Editing a minibinder against a cupin barrel protein

The target is a Cupin 2 conserved barrel domain protein from the FCB group of bacteria: MDDVQVSAWKALPVVEPAPGMARRLMSGKQAMLAWFEFEPGARVPWHRHENEQFTYVLQGRLRLRIGEEPSREVVLAAGDVVCIPANVPHEAEALEATVSLDVFSPPRQDWLS

The starting design is a minibinder of 64 residues: NNLAGFSLRQQIRIVKRRLRRAFAQGPAADAARVRRLQELLSDLRRRLYARGEPDDVDDMDPPF

This is the structural model for those sequences.
């Protein structure tokens, strides 16, 4: 029971990893939830990580390019979800003001220090 | 800036440092410059990954 965490997204610390993005986190031992808010045009450059990622768009529209040759381009609107497997490179652009909930497994350790 | 002559991994390290400096300026950051650096980083990483090399350049956390 000591590991139980209860909060609300508005009460969790906010970090701005790049201009136009706000990120809030709740991490367990095996998975992490990340709440993202993007201004229109905010971009995440091409990258990859060991973490399997799910991205669920709650509001707005997020364009993703996923994978290498052939790459896949998708636009996620409210209610859409994607699974990006571990080590698959991807990039993102918010086509409008966007809110997403991301899941990472294992947790993004680079974000916990 | 002219990055010719640096290895691909060195170029990524330089661009990541430039991005972190720009991000530290907060709302005062030059949005066009940030976008150009982000696009350059994407291009460099595509080239790095095409060579089968790991994206473990420098010991600083990536922005994403």
């Amino acid at each position: 029971m000591d590991d139980v965490q209860v909060s609300a997204w508005k009460a969790l610390p906010v970090v701005e990893p790049a201009p136009g993005m706000a990120r809030r986190l709740m991490s367990g031992k095996q998975a992490m939830l990340a709440w993202f808010e993007f201004e229109p045009g905010a971009r995440v450059p091409w990258h990859r990580h060991e973490n399997e990622q799910f991205t669920y768009v709650l509001q707005g529209r997020l364009r993703l390019r996923i994978g290498e040759e052939p790459s896949r381009e998708v636009v996620l609107a409210a209610g859409d979800v994607v699974c990006i497997p571990a080590n698959v490179p991807h990039e993102a652009e918010a086509l409008e003001a966007t809110v997403s909930l991301d899941v990472f497994s294992p947790p993004r350790q680079d974000w916990l220090s | 800036n002219n990055l010719a002559g640096f290895s691909l991994r060195q170029q990524i390290r330089i661009v990541k440092r430039r991005l972190r400096r720009a991000f530290a300026q907060g709302p005062a950051a030059d949005a066009a410059r940030v976008r150009r650096l982000q696009e350059l980083l994407s291009d460099l990483r595509r080239r790095l990954y095409a060579r089968g090399e790991p994206d473990d350049v420098d010991d600083m956390d990536p922005p994403f």

The binder's second helix lies along the target from Arg43 to Arg48 and also reaches target Pro89 and Glu91. Its first helix rests against target Ala18 and Pro19, while its C-terminal tail touches target Pro17, Met21, Val44 and Asp110. All structures and binding effects described here are computed predictions, and none has been measured.

Each variant is made from the best design so far, initially the starting design, and compared with it. Edits always refer to the binder.

Variant 1. D61P replaces a tail aspartate that has no steady contact with the target. When it is introduced, the predicted complex is much tighter, and the edit is kept. Pro61 rests against target Asp110, while binder Pro62 gains contact with target His47 and backbone hydrogen bonds to target Arg108 and Trp111. Binder Phe64 leaves target Pro17 and Met21 and now sits in a pocket lined by target Phe36 and Phe38. Proline probably stiffens the tail in a useful shape, and removing a negative charge near Asp110 may also help.

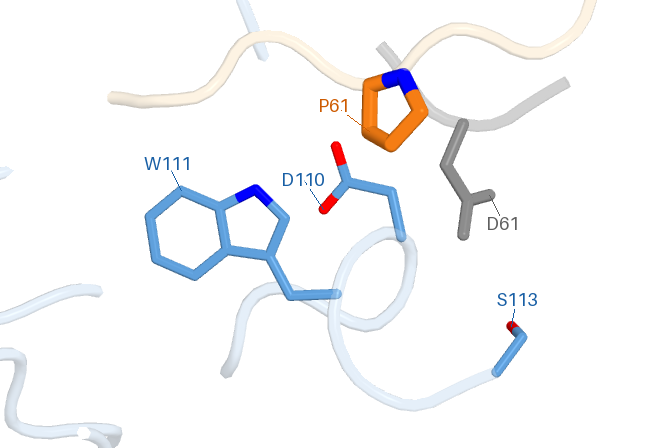
D61P beside target Asp110, Trp111 and Ser113, with the old side chain gray, the new one orange and target residues blue. In every panel, a dashed line is a polar contact in that particular model; the text counts only contacts that most of the models share.

Variant 2. E39R/S42A changes the second helix, where Glu39 forms a salt bridge with target Arg43 and Ser42 hydrogen bonds to target Glu91 and the backbone of target Trp46. This variant is predicted to be a much weaker binder than the best design so far and is dropped. It cannot be placed reliably on the target. Repulsion from Arg43 and loss of the serine hydroxyl are both plausible causes.

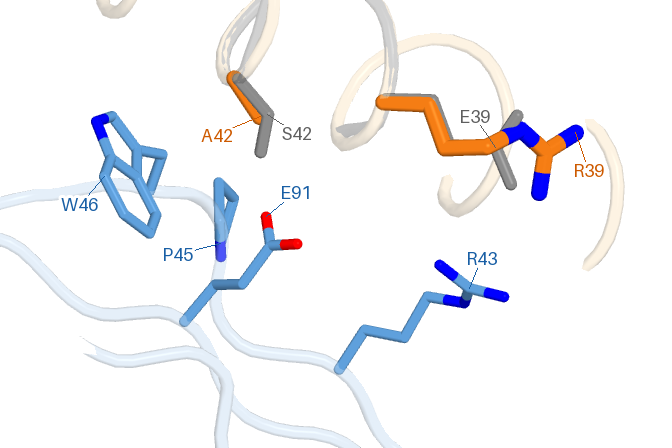
E39R/S42A overlaid on the earlier complex, with target Arg43, Pro45, Trp46 and Glu91.

Variant 3. P62K/F64M replaces Pro62, which lies against target His47, and Phe64, whose ring contacts target Phe36, Phe38, Val44, His90, Ala92 and Asp102. According to the model, the pair likely diminishes binding greatly, so neither edit is kept. No dependable bound structure emerges. Lysine may loosen the tail and bring positive charge near target Arg108, although its effect is not separated from that of methionine.

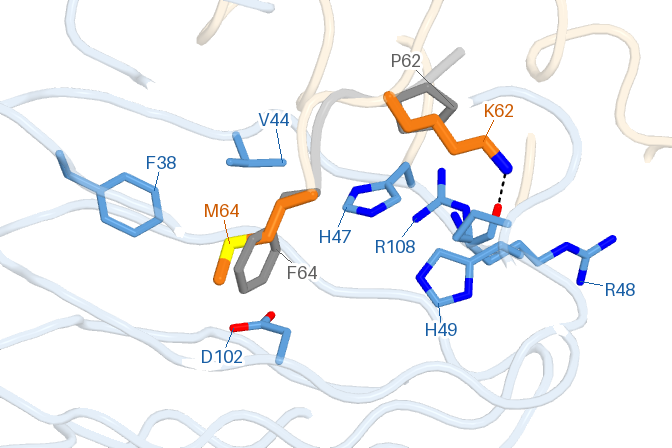
P62K/F64M with target Phe38, Val44, His47, Arg48, His49, Asp102 and Arg108.

Variant 4. P63W/F64W alters the pocket residue and its neighbor Pro63, which nestles among target Pro17, Ala18, Met21 and Val44. With these edits, the modelled complex is much weaker, and they are discarded. Of the proline's partners, Trp63 retains only Pro17, while Trp64 lies against target Val44, Pro45 and His47, away from the pocket's aromatic lining. Adjacent tryptophans seem too bulky for the tail to seat as before.

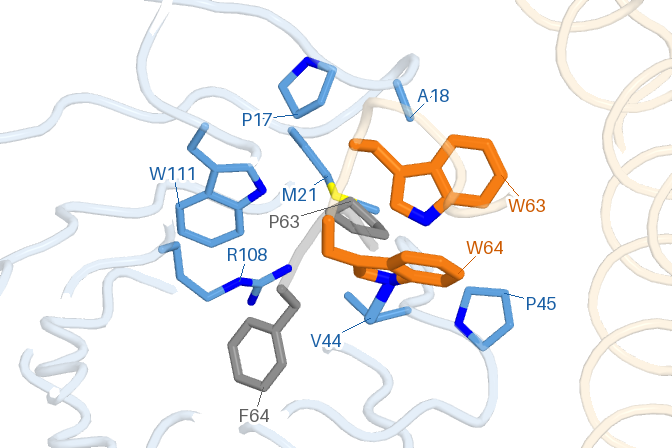
P63W/F64W with the earlier binder overlaid on the new complex, near target Pro17, Met21, Val44 and Pro45.

Variant 5. F23L/P63D shrinks the first helix's Phe23, which touches target Ala18 and Pro19, and substitutes aspartate for Pro63 beside the same target loop. The variant is expected to bind far more weakly than the best design so far and is set aside. Its position on the target is uncertain. A carboxylate probably suits this nonpolar patch poorly, and leucine may cover less of it.

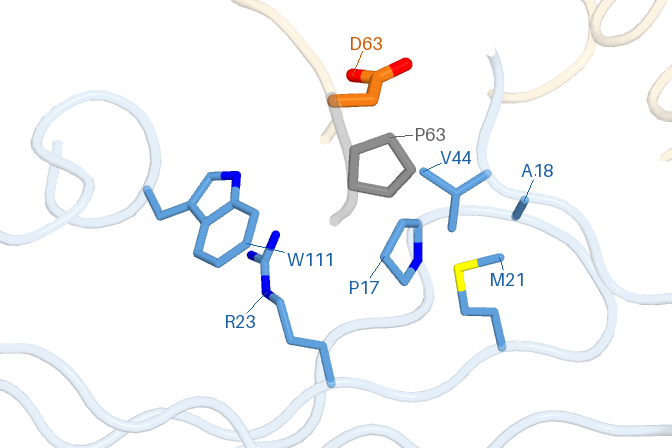
P63D among target Pro17, Ala18, Met21, Arg23, Val44 and Trp111.

Variant 6. E53F/F64R changes loop residue Glu53, which only grazes target Arg48, and the pocket residue Phe64. The model suggests a large loss of binding, and the pair is rejected. The new contacts cannot be assigned with confidence. Burying arginine in a mostly hydrophobic pocket is probably costly even with target Asp102 nearby, but E53F may contribute.

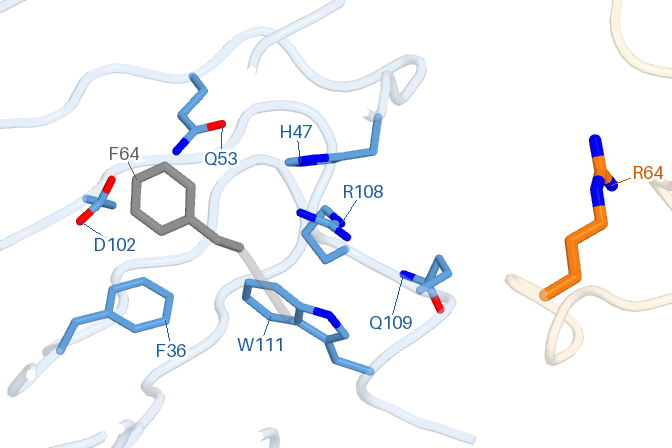
F64R overlaid on the earlier complex, near target Phe36, His47, Gln53, Asp102 and Arg108.

Variant 7. Y49R replaces a tyrosine of the second helix that lies against target Trp46, His47, Arg48 and Pro89. When it is introduced, the predicted complex is much weaker, so Tyr49 stays. No reliable binding arrangement is found, but here the loss belongs to a single edit. The ring probably supplies a broad packing surface that flexible arginine cannot match, and the new charge may repel target Arg48.

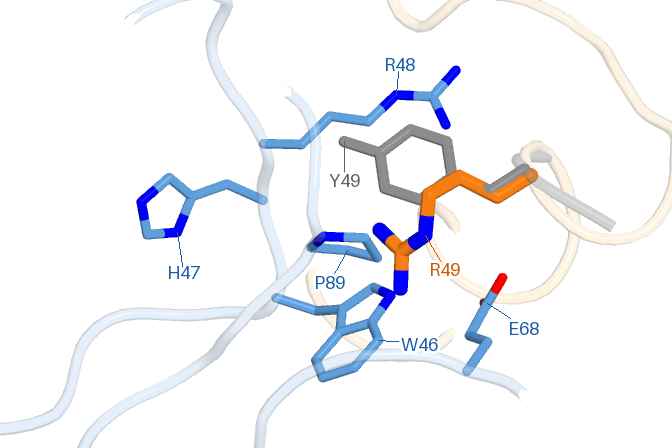
Y49R overlaid on the earlier complex, with target Trp46, His47, Arg48, Glu68 and Pro89.

Variant 8. R45W/F64Y adds a hydroxyl to the ring in the pocket and replaces helix residue Arg45, which contacts target Trp46 and His47 and hydrogen bonds to the Trp46 backbone. This variant is a far weaker predicted binder than the best design so far and is not retained. Its bound geometry is unresolved. Tryptophan may fail to reproduce the arginine's hydrogen bond, or the tyrosine hydroxyl may be buried without a partner.

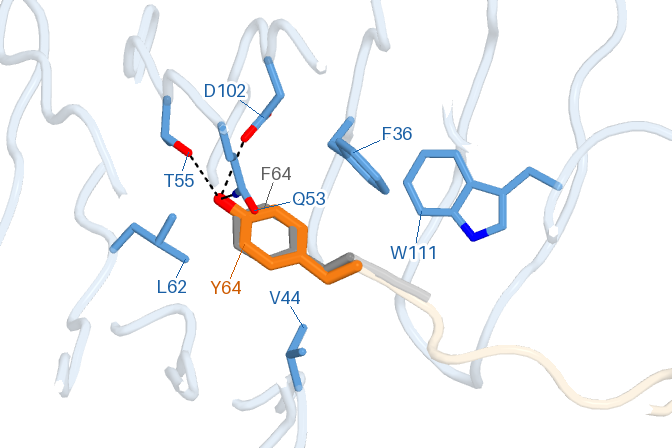
F64Y with target Phe36, Val44, Gln53, Thr55, Leu62, Asp102 and Trp111.

Variant 9. P54Y/F64M replaces loop residue Pro54, in marginal contact with target Arg48, and exchanges the pocket phenylalanine for methionine. From what the model says, the pair likely enhances binding, and both edits are carried forward. Tyr54 now lies against Arg48. Met64 keeps contact with target Phe36, Phe38 and Val44 but does not reach target His90, Ala92 or Asp102, and binder Pro63 loses its backbone hydrogen bond to target Arg23. One reading is that tyrosine adds favorable packing on arginine while hydrophobic methionine is tolerated, though neither edit is tested alone.

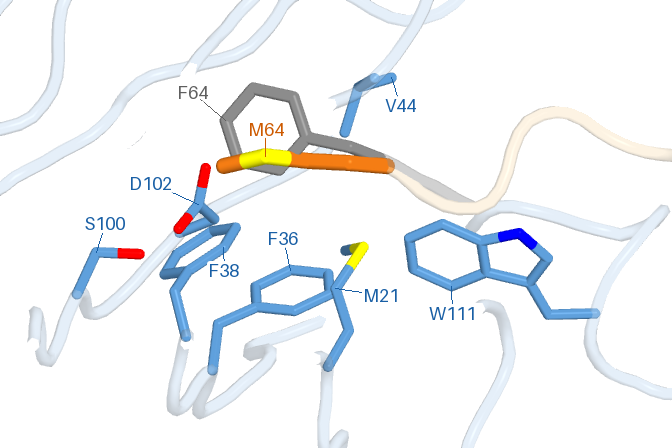
F64M among target Met21, Phe36, Phe38, Val44, Ser100, Asp102 and Trp111.

Variant 10. P63Y/M64Q enlarges Pro63, on the patch around target Met21, and puts an amide where Met64 meets target Phe36 and Phe38. With both edits in place, the computed complex is much weaker, and neither is kept. Tyr63 shifts toward target Pro45, and Gln64 hydrogen bonds to target Asp102, but binder Pro61 and Pro62 lose contacts with target Asp110, His47 and Arg108. The new polar bonds apparently do not repay the cost of disturbing the tail and burying an amide.

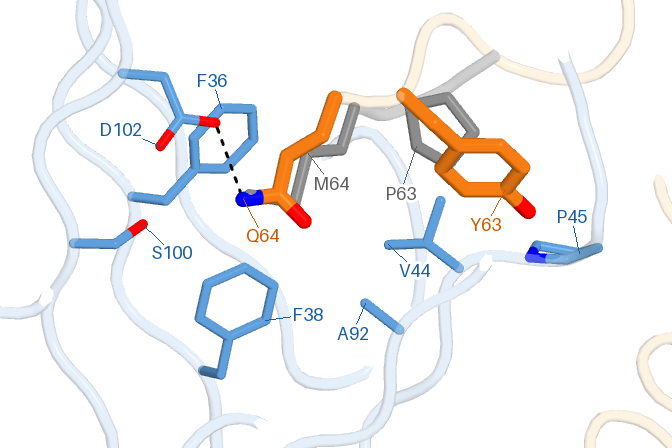
P63Y/M64Q with target Phe36, Phe38, Val44, Pro45, Ala92, Ser100 and Asp102.

Variant 11. R35Q/S42A edits helix residues Arg35, which forms a salt bridge with target Glu93 while lying near the like charge of target Arg43, and Ser42, which bonds to target Trp46 and Glu91. The variant is predicted to bind much less well than the best design so far and is dropped. The model offers no trustworthy placement. Losing these polar links may outweigh any relief of repulsion.

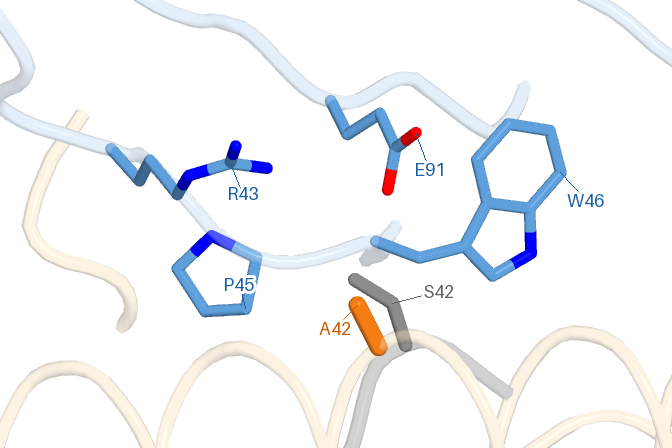
S42A beside target Arg43, Pro45, Trp46 and Glu91.

Variant 12. L41M/M64F changes helix residue Leu41, which touches target Pro45, and returns the pocket methionine to phenylalanine. The model indicates that the pair likely strengthens binding, and both edits are kept. Met41 still touches Pro45. Phe64 regains target His90, Ala92 and Asp102 and also reaches target Leu64, while binder Pro63 recovers its bond to target Arg23. Fuller occupation of the pocket is a likely explanation, but Met41 may share the credit.

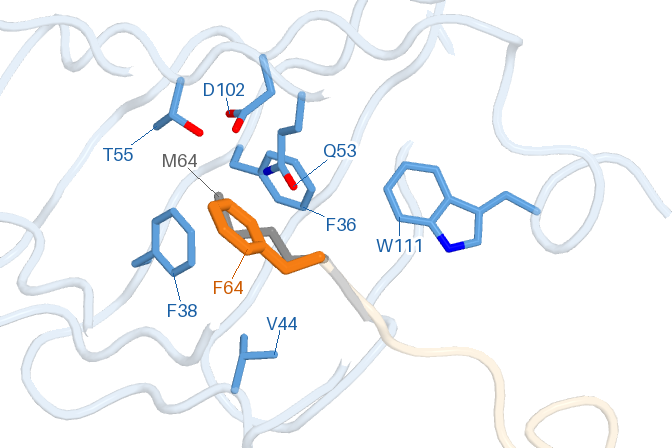
M64F among target Phe36, Phe38, Val44, Gln53, Thr55, Asp102 and Trp111.

Variant 13. F23R/P63I replaces Phe23 and Pro63, which together cover the target loop from Pro17 to Pro19. When these edits are introduced, the predicted complex is far weaker, and they are discarded. No convincing bound arrangement results. Arginine may be too polar for this surface, and isoleucine, although hydrophobic, lacks the ring with which proline constrains the backbone.

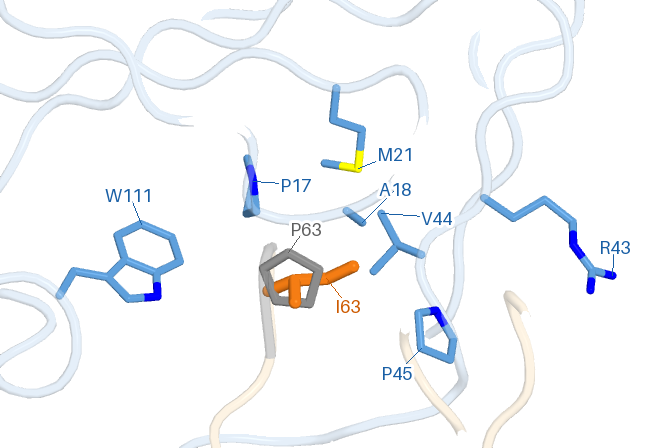
P63I with target Pro17, Ala18, Met21, Arg43, Val44, Pro45 and Trp111.

Variant 14. P61D/F64W restores aspartate where Pro61 meets target Asp110 and enlarges Phe64 in the pocket. This variant is computed to be a much weaker binder than the best design so far and is rejected. Trp64 keeps the phenylalanine's partners, adds target Gln53, Thr55 and Leu62, and hydrogen bonds to target Asp102. Asp61, however, has no steady contact, and binder Pro63 loses its bond to target Arg23. Given variant 1, removing Pro61 could explain the loss, so the effect of tryptophan itself remains open.

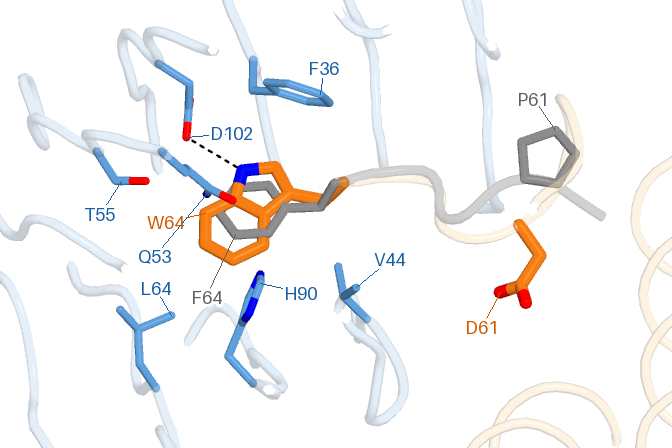
P61D/F64W with target Phe36, Val44, Gln53, Thr55, Leu64, His90 and Asp102.

Variant 15. P63W/F64W again replaces the proline beside target Met21 and the phenylalanine in the pocket, now in a binder carrying Met41 and Tyr54. By the model's account, the pair likely reduces binding sharply, and it is set aside. Trp63 merely brushes target Pro17 and Trp111, Trp64 misses much of the pocket, and binder Pro62 loses target His47 and Arg108. As in variant 4, the added bulk appears to unseat the tail.

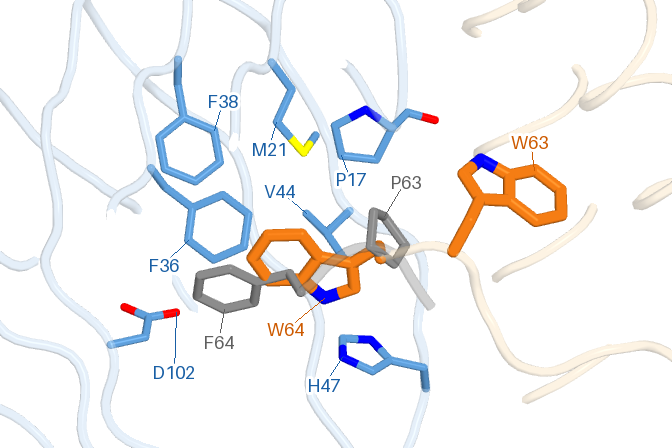
P63W/F64W with target Pro17, Met21, Phe36, Phe38, Val44, His47 and Asp102.

Variant 16. Q38I/F64T shrinks the pocket residue and replaces helix residue Gln38, which touches target Arg43 and Pro45 and hydrogen bonds to the Arg43 backbone. With this pair, the modelled complex is much weaker, so neither edit is kept. The binder shifts on the target, Ile38 keeps the packing without the hydrogen bond, and Thr64 makes no lasting contact. Threonine is probably too small and polar to anchor the tail, and the missing helix bond may add to the loss.

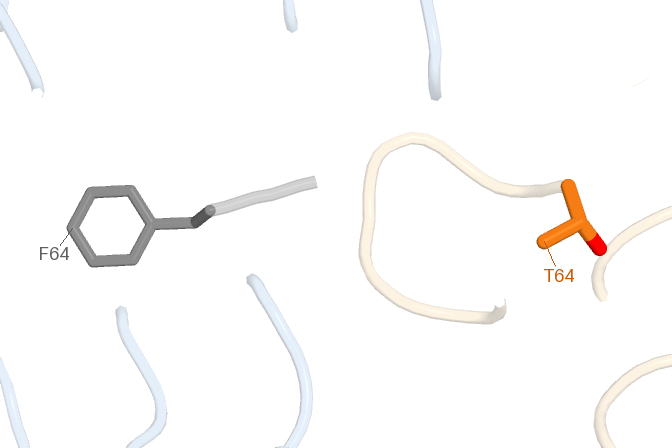
F64T with the earlier binder overlaid on the new complex and no target residue near enough to draw.

Variant 17. S42A/Y49W removes the hydroxyl that bonds to target Trp46 and Glu91 and enlarges the ring lying against target Arg48 and Pro89. The variant is expected to be a far weaker binder than the best design so far and is dropped. Its contacts are too uncertain to interpret. Every variant containing S42A fares poorly, which suggests that the hydroxyl matters, although another edit always accompanies it.

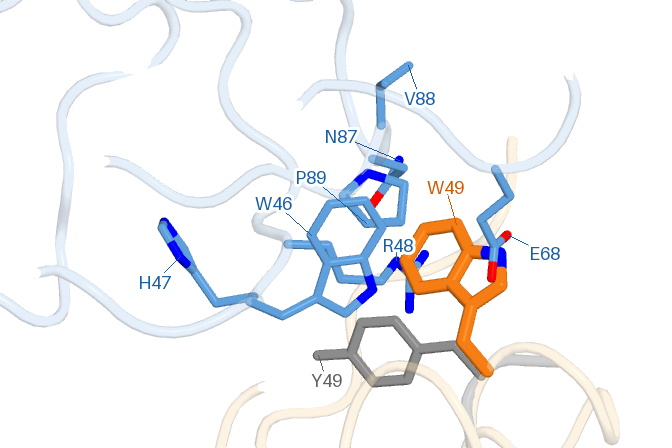
Y49W overlaid on the earlier complex, near target Trp46, His47, Arg48, Glu68 and Pro89.

Variant 18. Q38R/F64W replaces the glutamine bonded to the backbone of target Arg43 and the phenylalanine in the pocket. The model predicts that the pair likely diminishes binding greatly, and it is not kept. There is no reliable structure to explain why. Arg38 may be repelled by target Arg43, while variant 14 shows that tryptophan can at least enter the modelled pocket.

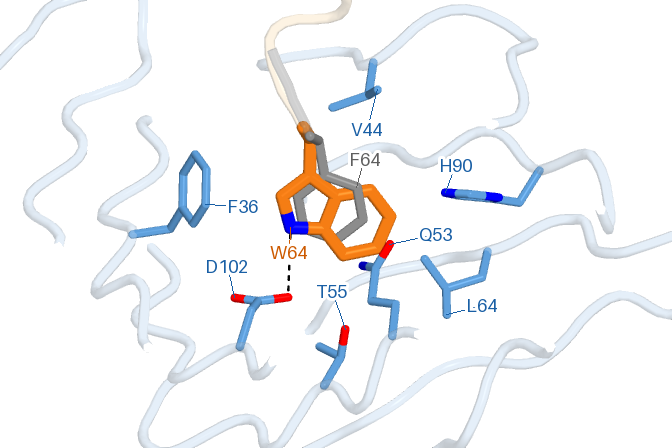
F64W among target Phe36, Val44, Gln53, Thr55, Leu64, His90 and Asp102.

The best design overall is variant 12, which differs from the start by L41M/P54Y/D61P and is predicted to bind far more strongly: NNLAGFSLRQQIRIVKRRLRRAFAQGPAADAARVRRLQELMSDLRRRLYARGEYDDVDDMPPPF

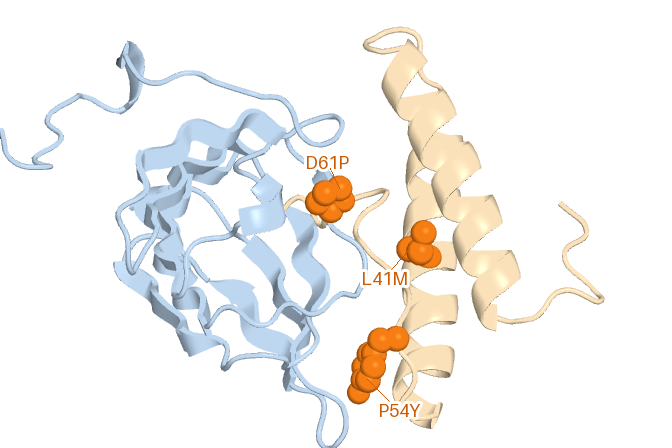
The final complex, with the target pale blue, the binder pale orange and the side chains changed by L41M/P54Y/D61P as orange spheres.

For this target, the predictions favor a stiff tail ending in a hydrophobic anchor. Binder Pro61, against target Asp110, has the clearest support. Binder Pro62 and Pro63 add packing and backbone hydrogen bonds to target Arg108, Trp111 and Arg23. Binder Phe64 fills the pocket around target Phe36, Phe38 and Val44, where methionine also appears acceptable.

Along the second helix, the predictions favor tyrosine at binder position 49, against target Trp46 to Arg48 and Pro89. Paired edits give less direct support for the hydrogen-bonding side chains of binder Gln38, Ser42 and Arg45. The best design also has salt bridges from Arg35 and Arg46 to target Glu93 and Glu91, and it places Phe23 on target Ala18 and Pro19, Met41 on target Pro45, and Tyr54 on target Arg48.

The predictions disfavor arginine at binder position 49 and aspartate at 61. With the caution due to paired edits, they also argue against replacing binder Pro62 or Pro63, putting a small, polar or charged residue at 64, removing the Ser42 hydroxyl, and adding positive charge beside target Arg43.